The target is a DUF1488 domain-containing protein from Rhodopseudomonas.

Target sequence: MTFTSGKFRGYDGDRSVVLFSMMDDYTEVPCAISSDAMDFLDGAKRTPAAQREQQFMRLRASIEQRAEHKFVHAELEGNPAGVILRSIDFR

Starting nanobody, numbered sequentially along the chain: QVQLVESGGGVVQAGGSLRLSCAASGSNFRIHRMAWYRQAPGNVRRLVAAISSDGSNKNYEDSVRGRFTISRDNAENTVSLQMNSLKPEDTAIYYCNVYEKEGTSSRYEASWGQGTQVTVSS

Structure prediction before any mutation:
């Protein structure tokens, strides 16, 4: 097993994303998921910022599975390169 | 099960160039992302470059961006890494990598070649 769970890193309200990481063997890969994508997965609307960590943990398996898929298909973006998940990634 | 064989490593002076090649067999190479990783002495293996199945996306570690170019030839089932402007810190064993889904698993598993040594002397 080489692409595994990392850490929840926080909610960035200015960018409306939850920041987290995955592990590629021993190296950390930066990841983000939009608040809209999490609400879509959860069947929610306008989840408060204070609830975003709990929401992430509830959805973690689905979020991480999609992040793995993008990583193993070289669908990376940003600098440093990482995985960004948006609502379109779950439709 | 895919088999990966790297070649093209060697000893080169700083500022020089090398081209690594990885031959893949045993799986449908064309549907997989391919990547190069490296492991320097005393360090963990880390991603250097990746290329999507159709070649439309390429990703690079910051320290090699602009110097290394990953490419693939799906007709020949190969992935290559052109390494220019080599530096002593590029000294490492370079590994070819692919992720595949195992039949019953929803998760991907990594496959690795045996590695090829690159040594850059100052």
């Amino acid at each position: 097993m080489t692409f595994t769970s990392g850490k929840f890193r926080g909610y960035d309200g200015d960018r409306s994303v939850v920041l987290f990481s995955m592990m590629d063997d021993y190296t950390e890969v930066p990841c983000a998921i939009s608040s809209d994508a999490m609400d879509f997965l959860d069947g929610a609307k306008r989840t408060p910022a204070a609830q975003r960590e709990q929401q992430f943990m509830r959805l973690r398996a689905s979020i991480e599975q999609r992040a793995e898929h993008k990583f193993v298909h070289a669908e990376l973006e940003g600098n440093p390169a990482g995985v960004i998940l948006r609502s379109i990634d779950f439709r | 099960q895919v088999q990966l064989v790297e070649s093209g490593g060697g000893v080169v002076q700083a500022g020089g160039s090398l081209r690594l090649s990885c031959a893949a067999s045993g799986s449908n190479f064309r549907i997989h992302r391919m990547a190069w990783y490296r492991q320097a002495p005393g360090n963990v293996r880390r991603l250097v470059a990746a290329i999507s199945s159709d070649g439309s996306n390429k990703n690079y570690e910051d320290s090699v961006r602009g110097r290394f170019t990953i490419s693939r030839d799906n007709a020949e089932n190969t992935v290559s890494l052109q390494m220019n402007s080599l530096k002593p810190e590029d000294t490492a064993i370079y590994y070819c990598n692919v992720y595949e889904k195992e039949g019953t698993s929803s998760r991907y598993e990594a496959s690795w070649g045996q590695g090829t040594q690159v040594t850059v002397s100052s």

All structures and effects described here are computed predictions for the binding interface, not measurements.

The first candidate edits the starting nanobody, our initial template, with Asn59 to Asp, Ser106 to Asn and Tyr108 to His. Asn59 in CDR2 rests on the target's Leu76. In CDR3, Ser106 grazes target Gln65, and Tyr108 lies against helix residues Glu68, His69, Val72 and His73. The combination is predicted to destabilize the complex greatly, and no reliable binding pose emerges. Shrinking the ring at 108 could cost helix coverage, but the edits cannot be separated here.

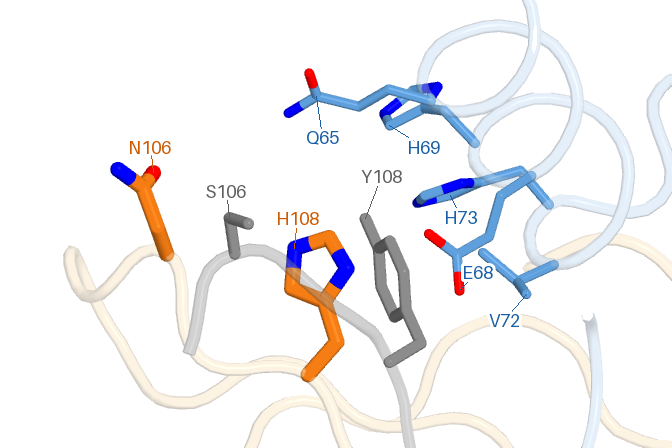
Tyr108 to His and Ser106 to Asn, overlaid on the template's pose near target Gln65, Glu68, His69, Val72 and His73, with old side chains gray, new ones orange and the target blue. Dashes in these pictures mark polar contacts in a single prediction; the text counts only contacts that most of the models share.

Next come Arg33 to Ser, Asn57 to Val and Ala110 to Ile. Arg33 in CDR1 contacts target Val72, His73 and Ala74, Asn57 in CDR2 brushes Ala74 and Glu75, and Ala110 in CDR3 sits against Thr2. Together they are expected to reduce affinity sharply, leaving the nanobody's placement uncertain. Serine may offer too little packing surface, or isoleucine may crowd the target's N-terminus.

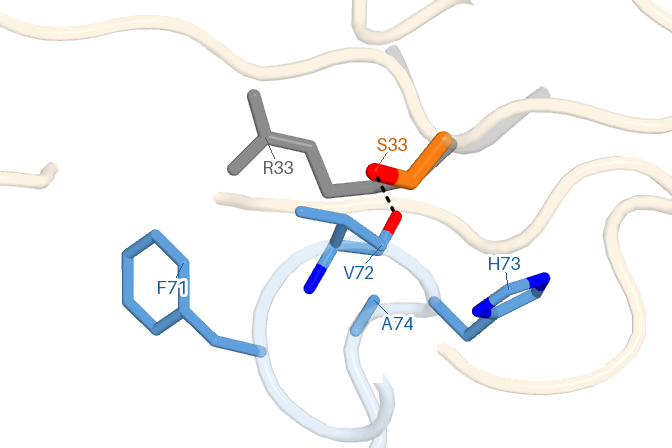
Arg33 to Ser beside target Phe71, Val72, His73 and Ala74.

Another candidate rewrites a stretch of CDR3: Arg107 to Met, Tyr108 to Thr and Glu109 to Asp. Arg107 forms a salt bridge with target Glu68 and a hydrogen bond to the backbone of Phe3. Tyr108 covers the helix, while Glu109 only skims target Met1. A large loss of affinity is predicted, with no dependable pose. Giving up both the positive charge and the aromatic ring plausibly loosens the loop's hold on the helix.

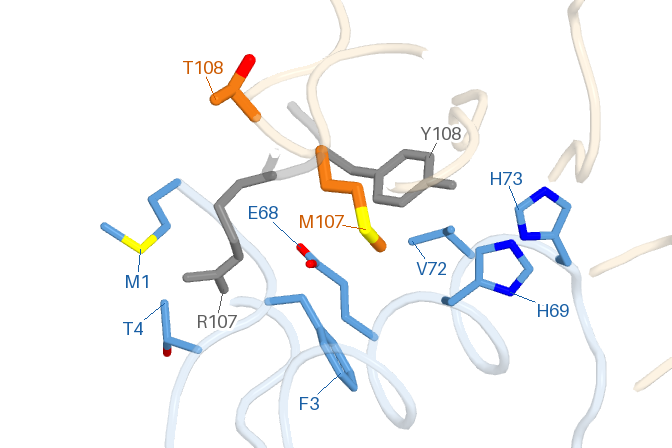
Tyr108 to Thr and Arg107 to Met, overlaid on the template's pose near target Phe3, Glu68, His69, Val72 and His73.

His32 to Ser is paired with Tyr99 to His. His32 in CDR1 has no lasting contact, whereas Tyr99 in CDR3 hydrogen-bonds to target Thr2 and Asp24 and leans on Thr2, Phe71 and Val72. The pair is expected to enhance affinity and becomes the template. Ser32 now hydrogen-bonds to the backbone of target Val72, while His99 keeps its packing on Thr2 and Val72 but not the tyrosine's hydrogen bonds. The binder's Arg33 shifts from target His73 and Ala74 toward Phe71 and forms a backbone-to-backbone hydrogen bond with Val72. The smaller side chains may let CDR1 settle against the end of the helix, though neither edit can be credited alone.

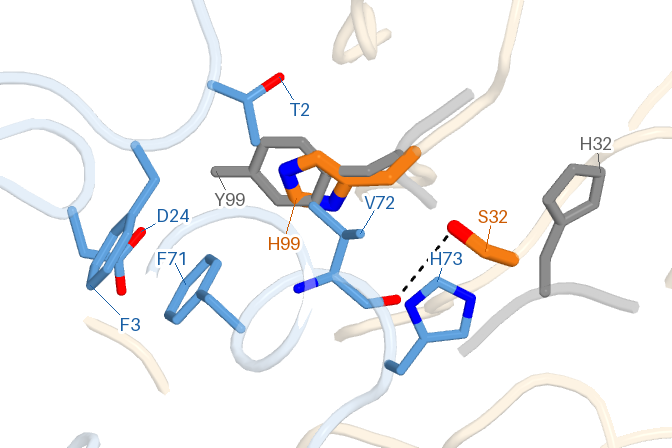
Tyr99 to His and His32 to Ser near target Thr2, Asp24, Phe71 and Val72.

Tyr108 to His is now tried by itself. In this template the tyrosine lies along target Glu68, His69, Val72 and His73, and its backbone hydrogen-bonds to Thr2. The edit is predicted to destabilize the complex severely, and the pose becomes unreliable. Histidine is smaller and more polar, so it probably covers this surface poorly. It could also have been enough to account for the first candidate's result.

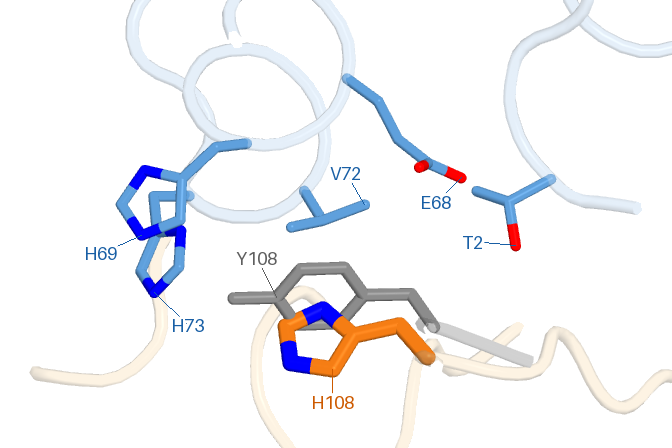
Tyr108 to His, overlaid on the template's pose near target Thr2, Glu68, His69, Val72 and His73.

The following candidate combines Ser32 to Asp with Tyr108 to Phe, altering both the hydrogen-bond donor to target Val72 and the ring on the helix. Affinity is expected to fall, although a pose is retained. Asp32 hardly reaches Val72, and its carboxylate cannot donate a hydrogen bond as serine can. Phe108 still meets target Glu68, His69 and Val72, but loses His73 and the backbone bond to Thr2. Either edit could be responsible.

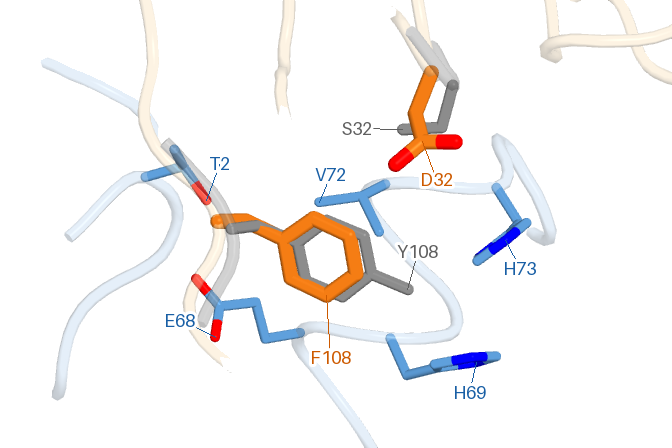
Tyr108 to Phe and Ser32 to Asp near target Thr2, Glu68, His69, Val72 and His73.

Arg33 to Ile changes a residue that rests on target Phe71 and Val72 and pairs its backbone with Val72. This edit is predicted to stabilize the complex and is carried forward. Ile33 preserves those contacts and adds target Ala74. Elsewhere, the binder's Asn57 gains a hydrogen bond to the backbone of target His73, and its Asp62 gains one to Asn79. Framework Tyr37 moves from target Asp24 to Thr27, and framework Val44 leaves Tyr26. A compact hydrophobic side chain likely suits this nonpolar patch better than a long, charged one.

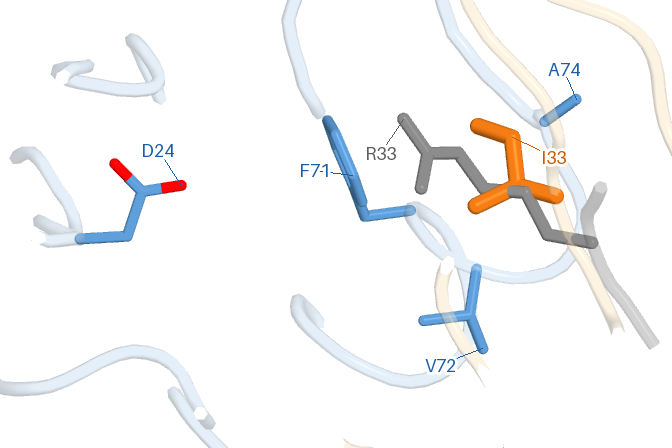
Arg33 to Ile among target Asp24, Phe71, Val72 and Ala74.

Next door, Ser32 to Gly removes the side chain that hydrogen-bonds to the backbone of target Val72. A steep drop in affinity is expected, and the nanobody cannot be placed with confidence. The missing hydrogen bond may be only part of the reason, since earlier designs with histidine or aspartate here kept a pose without it. Glycine's flexibility may also unsettle CDR1.

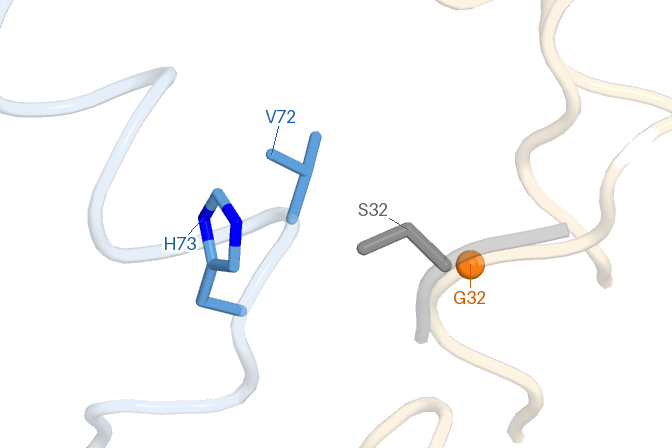
Ser32 to Gly beside target Val72 and His73.

Ile33 to Thr arrives with Ala50 to Gln and Ala110 to Leu. Ile33 occupies the target patch of Phe71, Val72 and Ala74, Ala50 in CDR2 just reaches Leu76, and Ala110 pairs its backbone with Met1. The set is predicted to destabilize the complex strongly, with no trustworthy pose. Threonine brings a polar group to a nonpolar patch, and both alanines grow considerably, so poorer packing and crowding are each plausible.

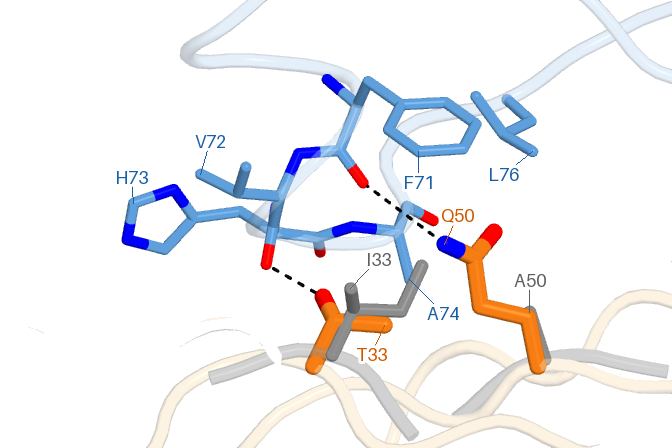
Ile33 to Thr and Ala50 to Gln near target Phe71, Val72, Ala74 and Leu76.

Asn59 to Ile replaces a residue that both touches target Leu76 and hydrogen-bonds to its backbone. Predicted affinity is essentially unchanged, so the template keeps asparagine. Ile59 retains the packing without the hydrogen bond. The binder's Asn57 loses target His73 and Ala74, while its His99 and Trp112 gain hydrogen bonds to target Asp24 and Asp25, respectively. These gains and losses appear to cancel.

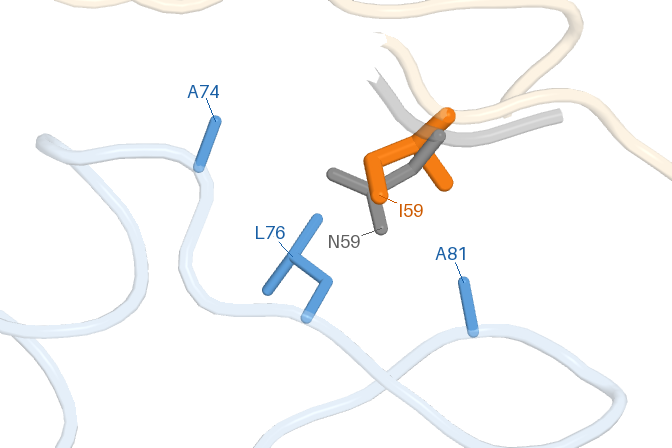
Asn59 to Ile near target Ala74, Leu76 and Ala81.

Back in CDR3, the edits are Tyr108 to Met and Glu109 to Val. Tyr108 now leans on target Val72, and Glu109 lightly brushes Met1 and Thr2. This candidate is expected to reduce affinity greatly and yields no convincing pose. A flexible methionine may be a poor substitute for a broad, rigid ring, in keeping with the other edits at 108, though Val109 may contribute too.

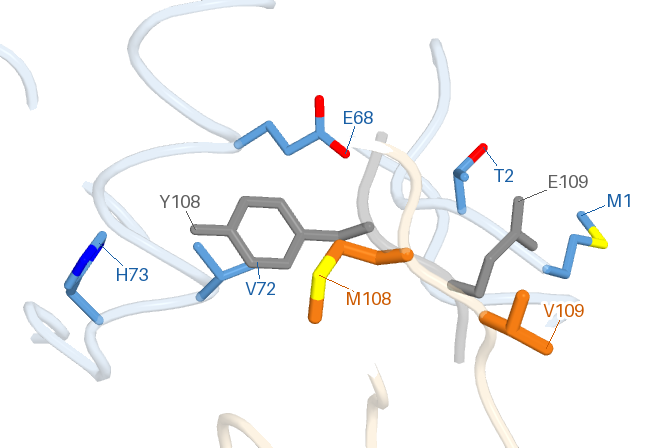
Tyr108 to Met and Glu109 to Val near target Met1, Thr2, Glu68, Val72 and His73.

Ile51 to Leu rearranges a CDR2 side chain that has only marginal contact with target Ala74. The edit is predicted to destabilize the complex. Leu51 touches Ala74 just as faintly, so the contacts do not explain the result. This position usually points into an antibody domain's core, where a different shape might shift CDR2.

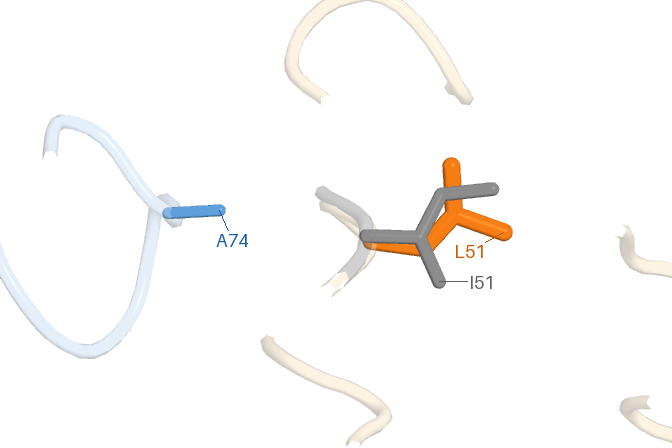
Ile51 to Leu beside target Ala74.

Ile51 to Val is then combined with Asn59 to Leu, changing the residue near target Ala74 and the one hydrogen-bonded to Leu76. Expected affinity falls substantially, and no pose is well supported. Isoleucine was tolerated at 59, so losing that hydrogen bond seems an insufficient explanation. Leucine's different branching or the smaller residue at 51 may matter more.

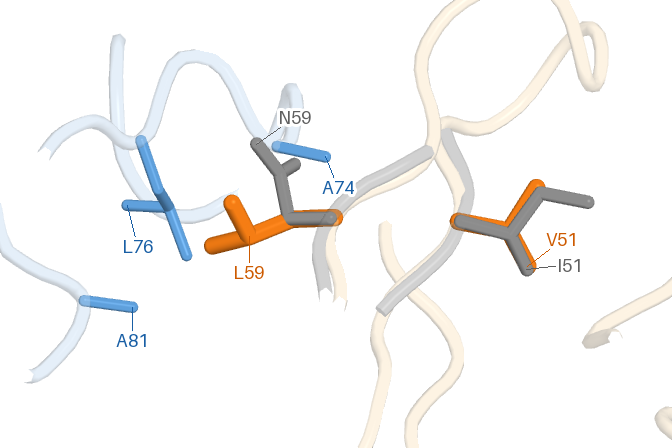
Asn59 to Leu and Ile51 to Val near target Ala74, Leu76 and Ala81.

Also in CDR2, Ser52 to Arg accompanies Asn59 to Asp. Ser52 sits at the fringe of target His73 and Ala74, and Asn59 bonds to the Leu76 backbone. The prediction is a greatly destabilized complex of uncertain geometry. Arginine may be too bulky here, while aspartate lacks an amide donor and brings negative charge near target Glu75. Neither edit is tested alone.

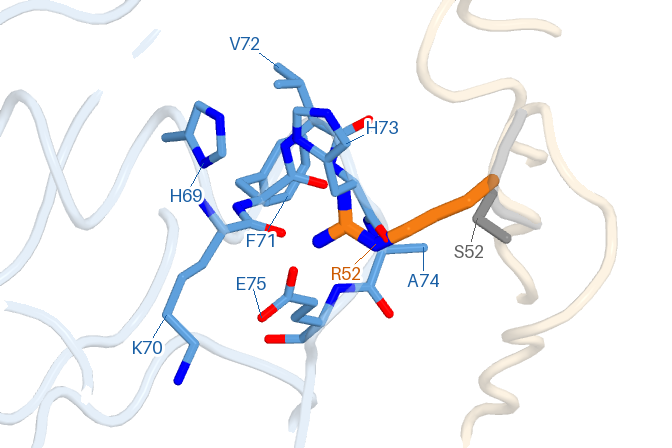
Ser52 to Arg, overlaid on the template's pose near target His69 through Glu75.

Ala50 to Trp and Ile51 to His alter neighbors that make only glancing contact with target Leu76 and Ala74, respectively. They are expected to reduce affinity markedly, and the pose is left unresolved. Tryptophan may not fit beside Leu76, and a polar ring at 51 could disturb the nanobody's own packing.

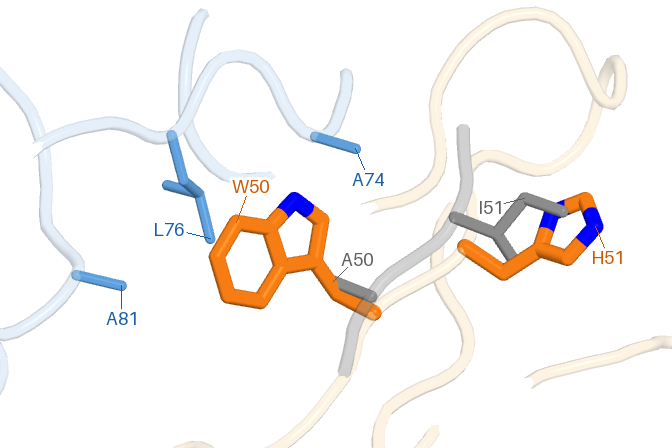
Ala50 to Trp and Ile51 to His near target Ala74, Leu76 and Ala81.

Another candidate carries Phe29 to Val, Lys101 to Arg and Ala110 to Ser. Phe29 in CDR1 and Lys101 in CDR3 have no persistent target contact, while Ala110 shares a backbone hydrogen bond with target Met1. The set is predicted to stabilize the complex and becomes the template. Ser110 hydrogen-bonds to target Asp24, and the Met1 bond is no longer seen. Val29 and Arg101 stay off the interface. A small hydroxyl meeting a carboxylate is the most visible explanation, but the other edits could act through loop shape.

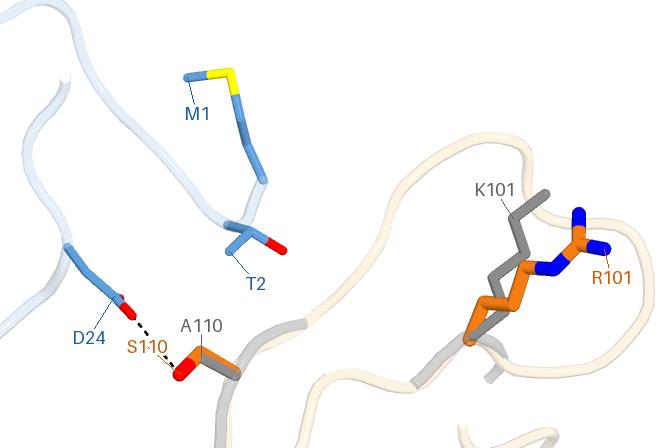
Ala110 to Ser and Lys101 to Arg, with target Met1, Thr2 and Asp24.

Lys58 to Ile changes a CDR2 residue with no sustained target contact. No appreciable change in affinity is expected, and the template stands. Ile58 also stays clear of the target, which probably explains the tolerance. The binder's Ser110 picks up a backbone hydrogen bond with target Met1, without evident benefit.

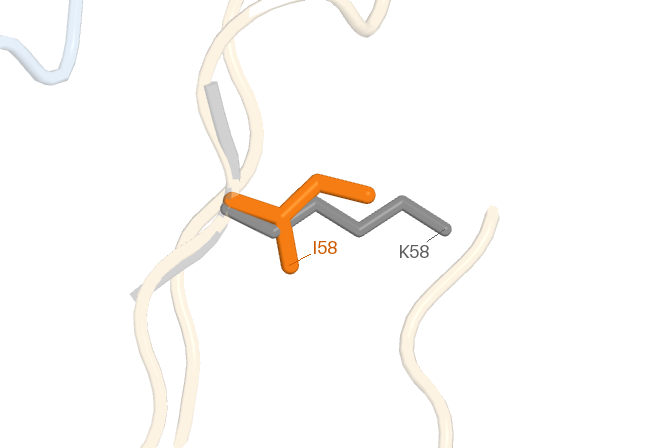
Lys58 to Ile, with no target residue close enough to draw.

In CDR1, Ile31 to Leu likewise edits a residue that does not steadily touch the target. It is predicted to reduce affinity and is not kept. Leu31 makes no lasting contact either, so the interface offers no direct explanation. The altered branching might change how the loop presents Ser32 and Ile33.

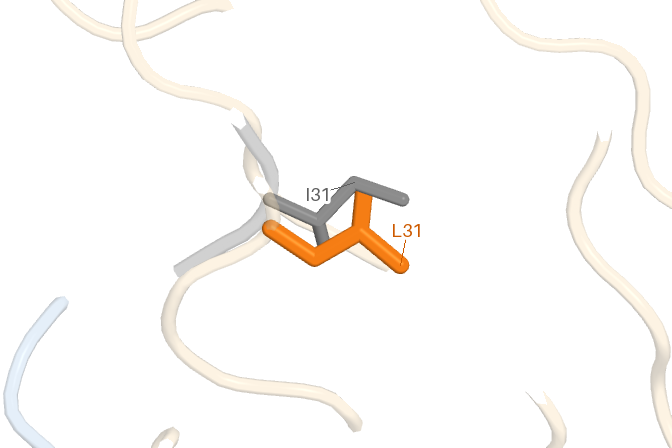
Ile31 to Leu, with no target residue close enough to draw.

The best design carries Phe29 to Val, His32 to Ser, Arg33 to Ile, Tyr99 to His, Lys101 to Arg and Ala110 to Ser. Its interface is modelled with confidence, and it is expected to have much higher affinity than the starting nanobody.

Final sequence: QVQLVESGGGVVQAGGSLRLSCAASGSNVRISIMAWYRQAPGNVRRLVAAISSDGSNKNYEDSVRGRFTISRDNAENTVSLQMNSLKPEDTAIYYCNVHEREGTSSRYESSWGQGTQVTVSS

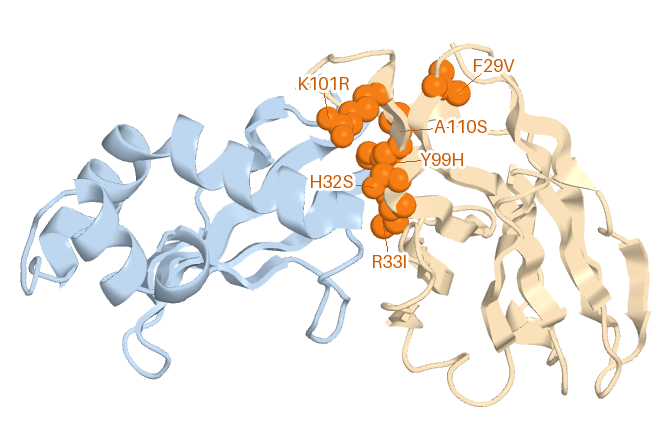
The whole final complex, with the target pale blue, the binder pale orange and side chains that differ from the start as orange spheres.

The predictions favor a binder centered on the target's Phe71, Val72 and Ala74. They prefer a small hydrogen-bond donor at binder position 32 for the Val72 backbone, and a compact hydrophobic residue such as isoleucine at 33. His99 and the broad ring of Tyr108 complete the packing around target Val72.

Around that center, the favored contacts are largely polar. The binder's Asn57 and Asn59 bond to the backbones of target His73 and Leu76, though isoleucine also serves at 59. Binder Asp62 reaches target Asn79, and the small hydroxyl of Ser110 meets target Asp24. Framework Tyr37, Arg45 and Trp112 cover the target's strand residues Asp24, Tyr26 and Thr27.

The predictions argue against glycine at binder position 32, histidine at 108, and leucine at 31 or 51, where side-chain shape seems to matter despite little or no target contact. Less firmly, because these edits came only in groups, they disfavor small polar residues at 33, nonaromatic ones at 108, aspartate at 32 or 59, and bulky side chains at 50, 52 or 110.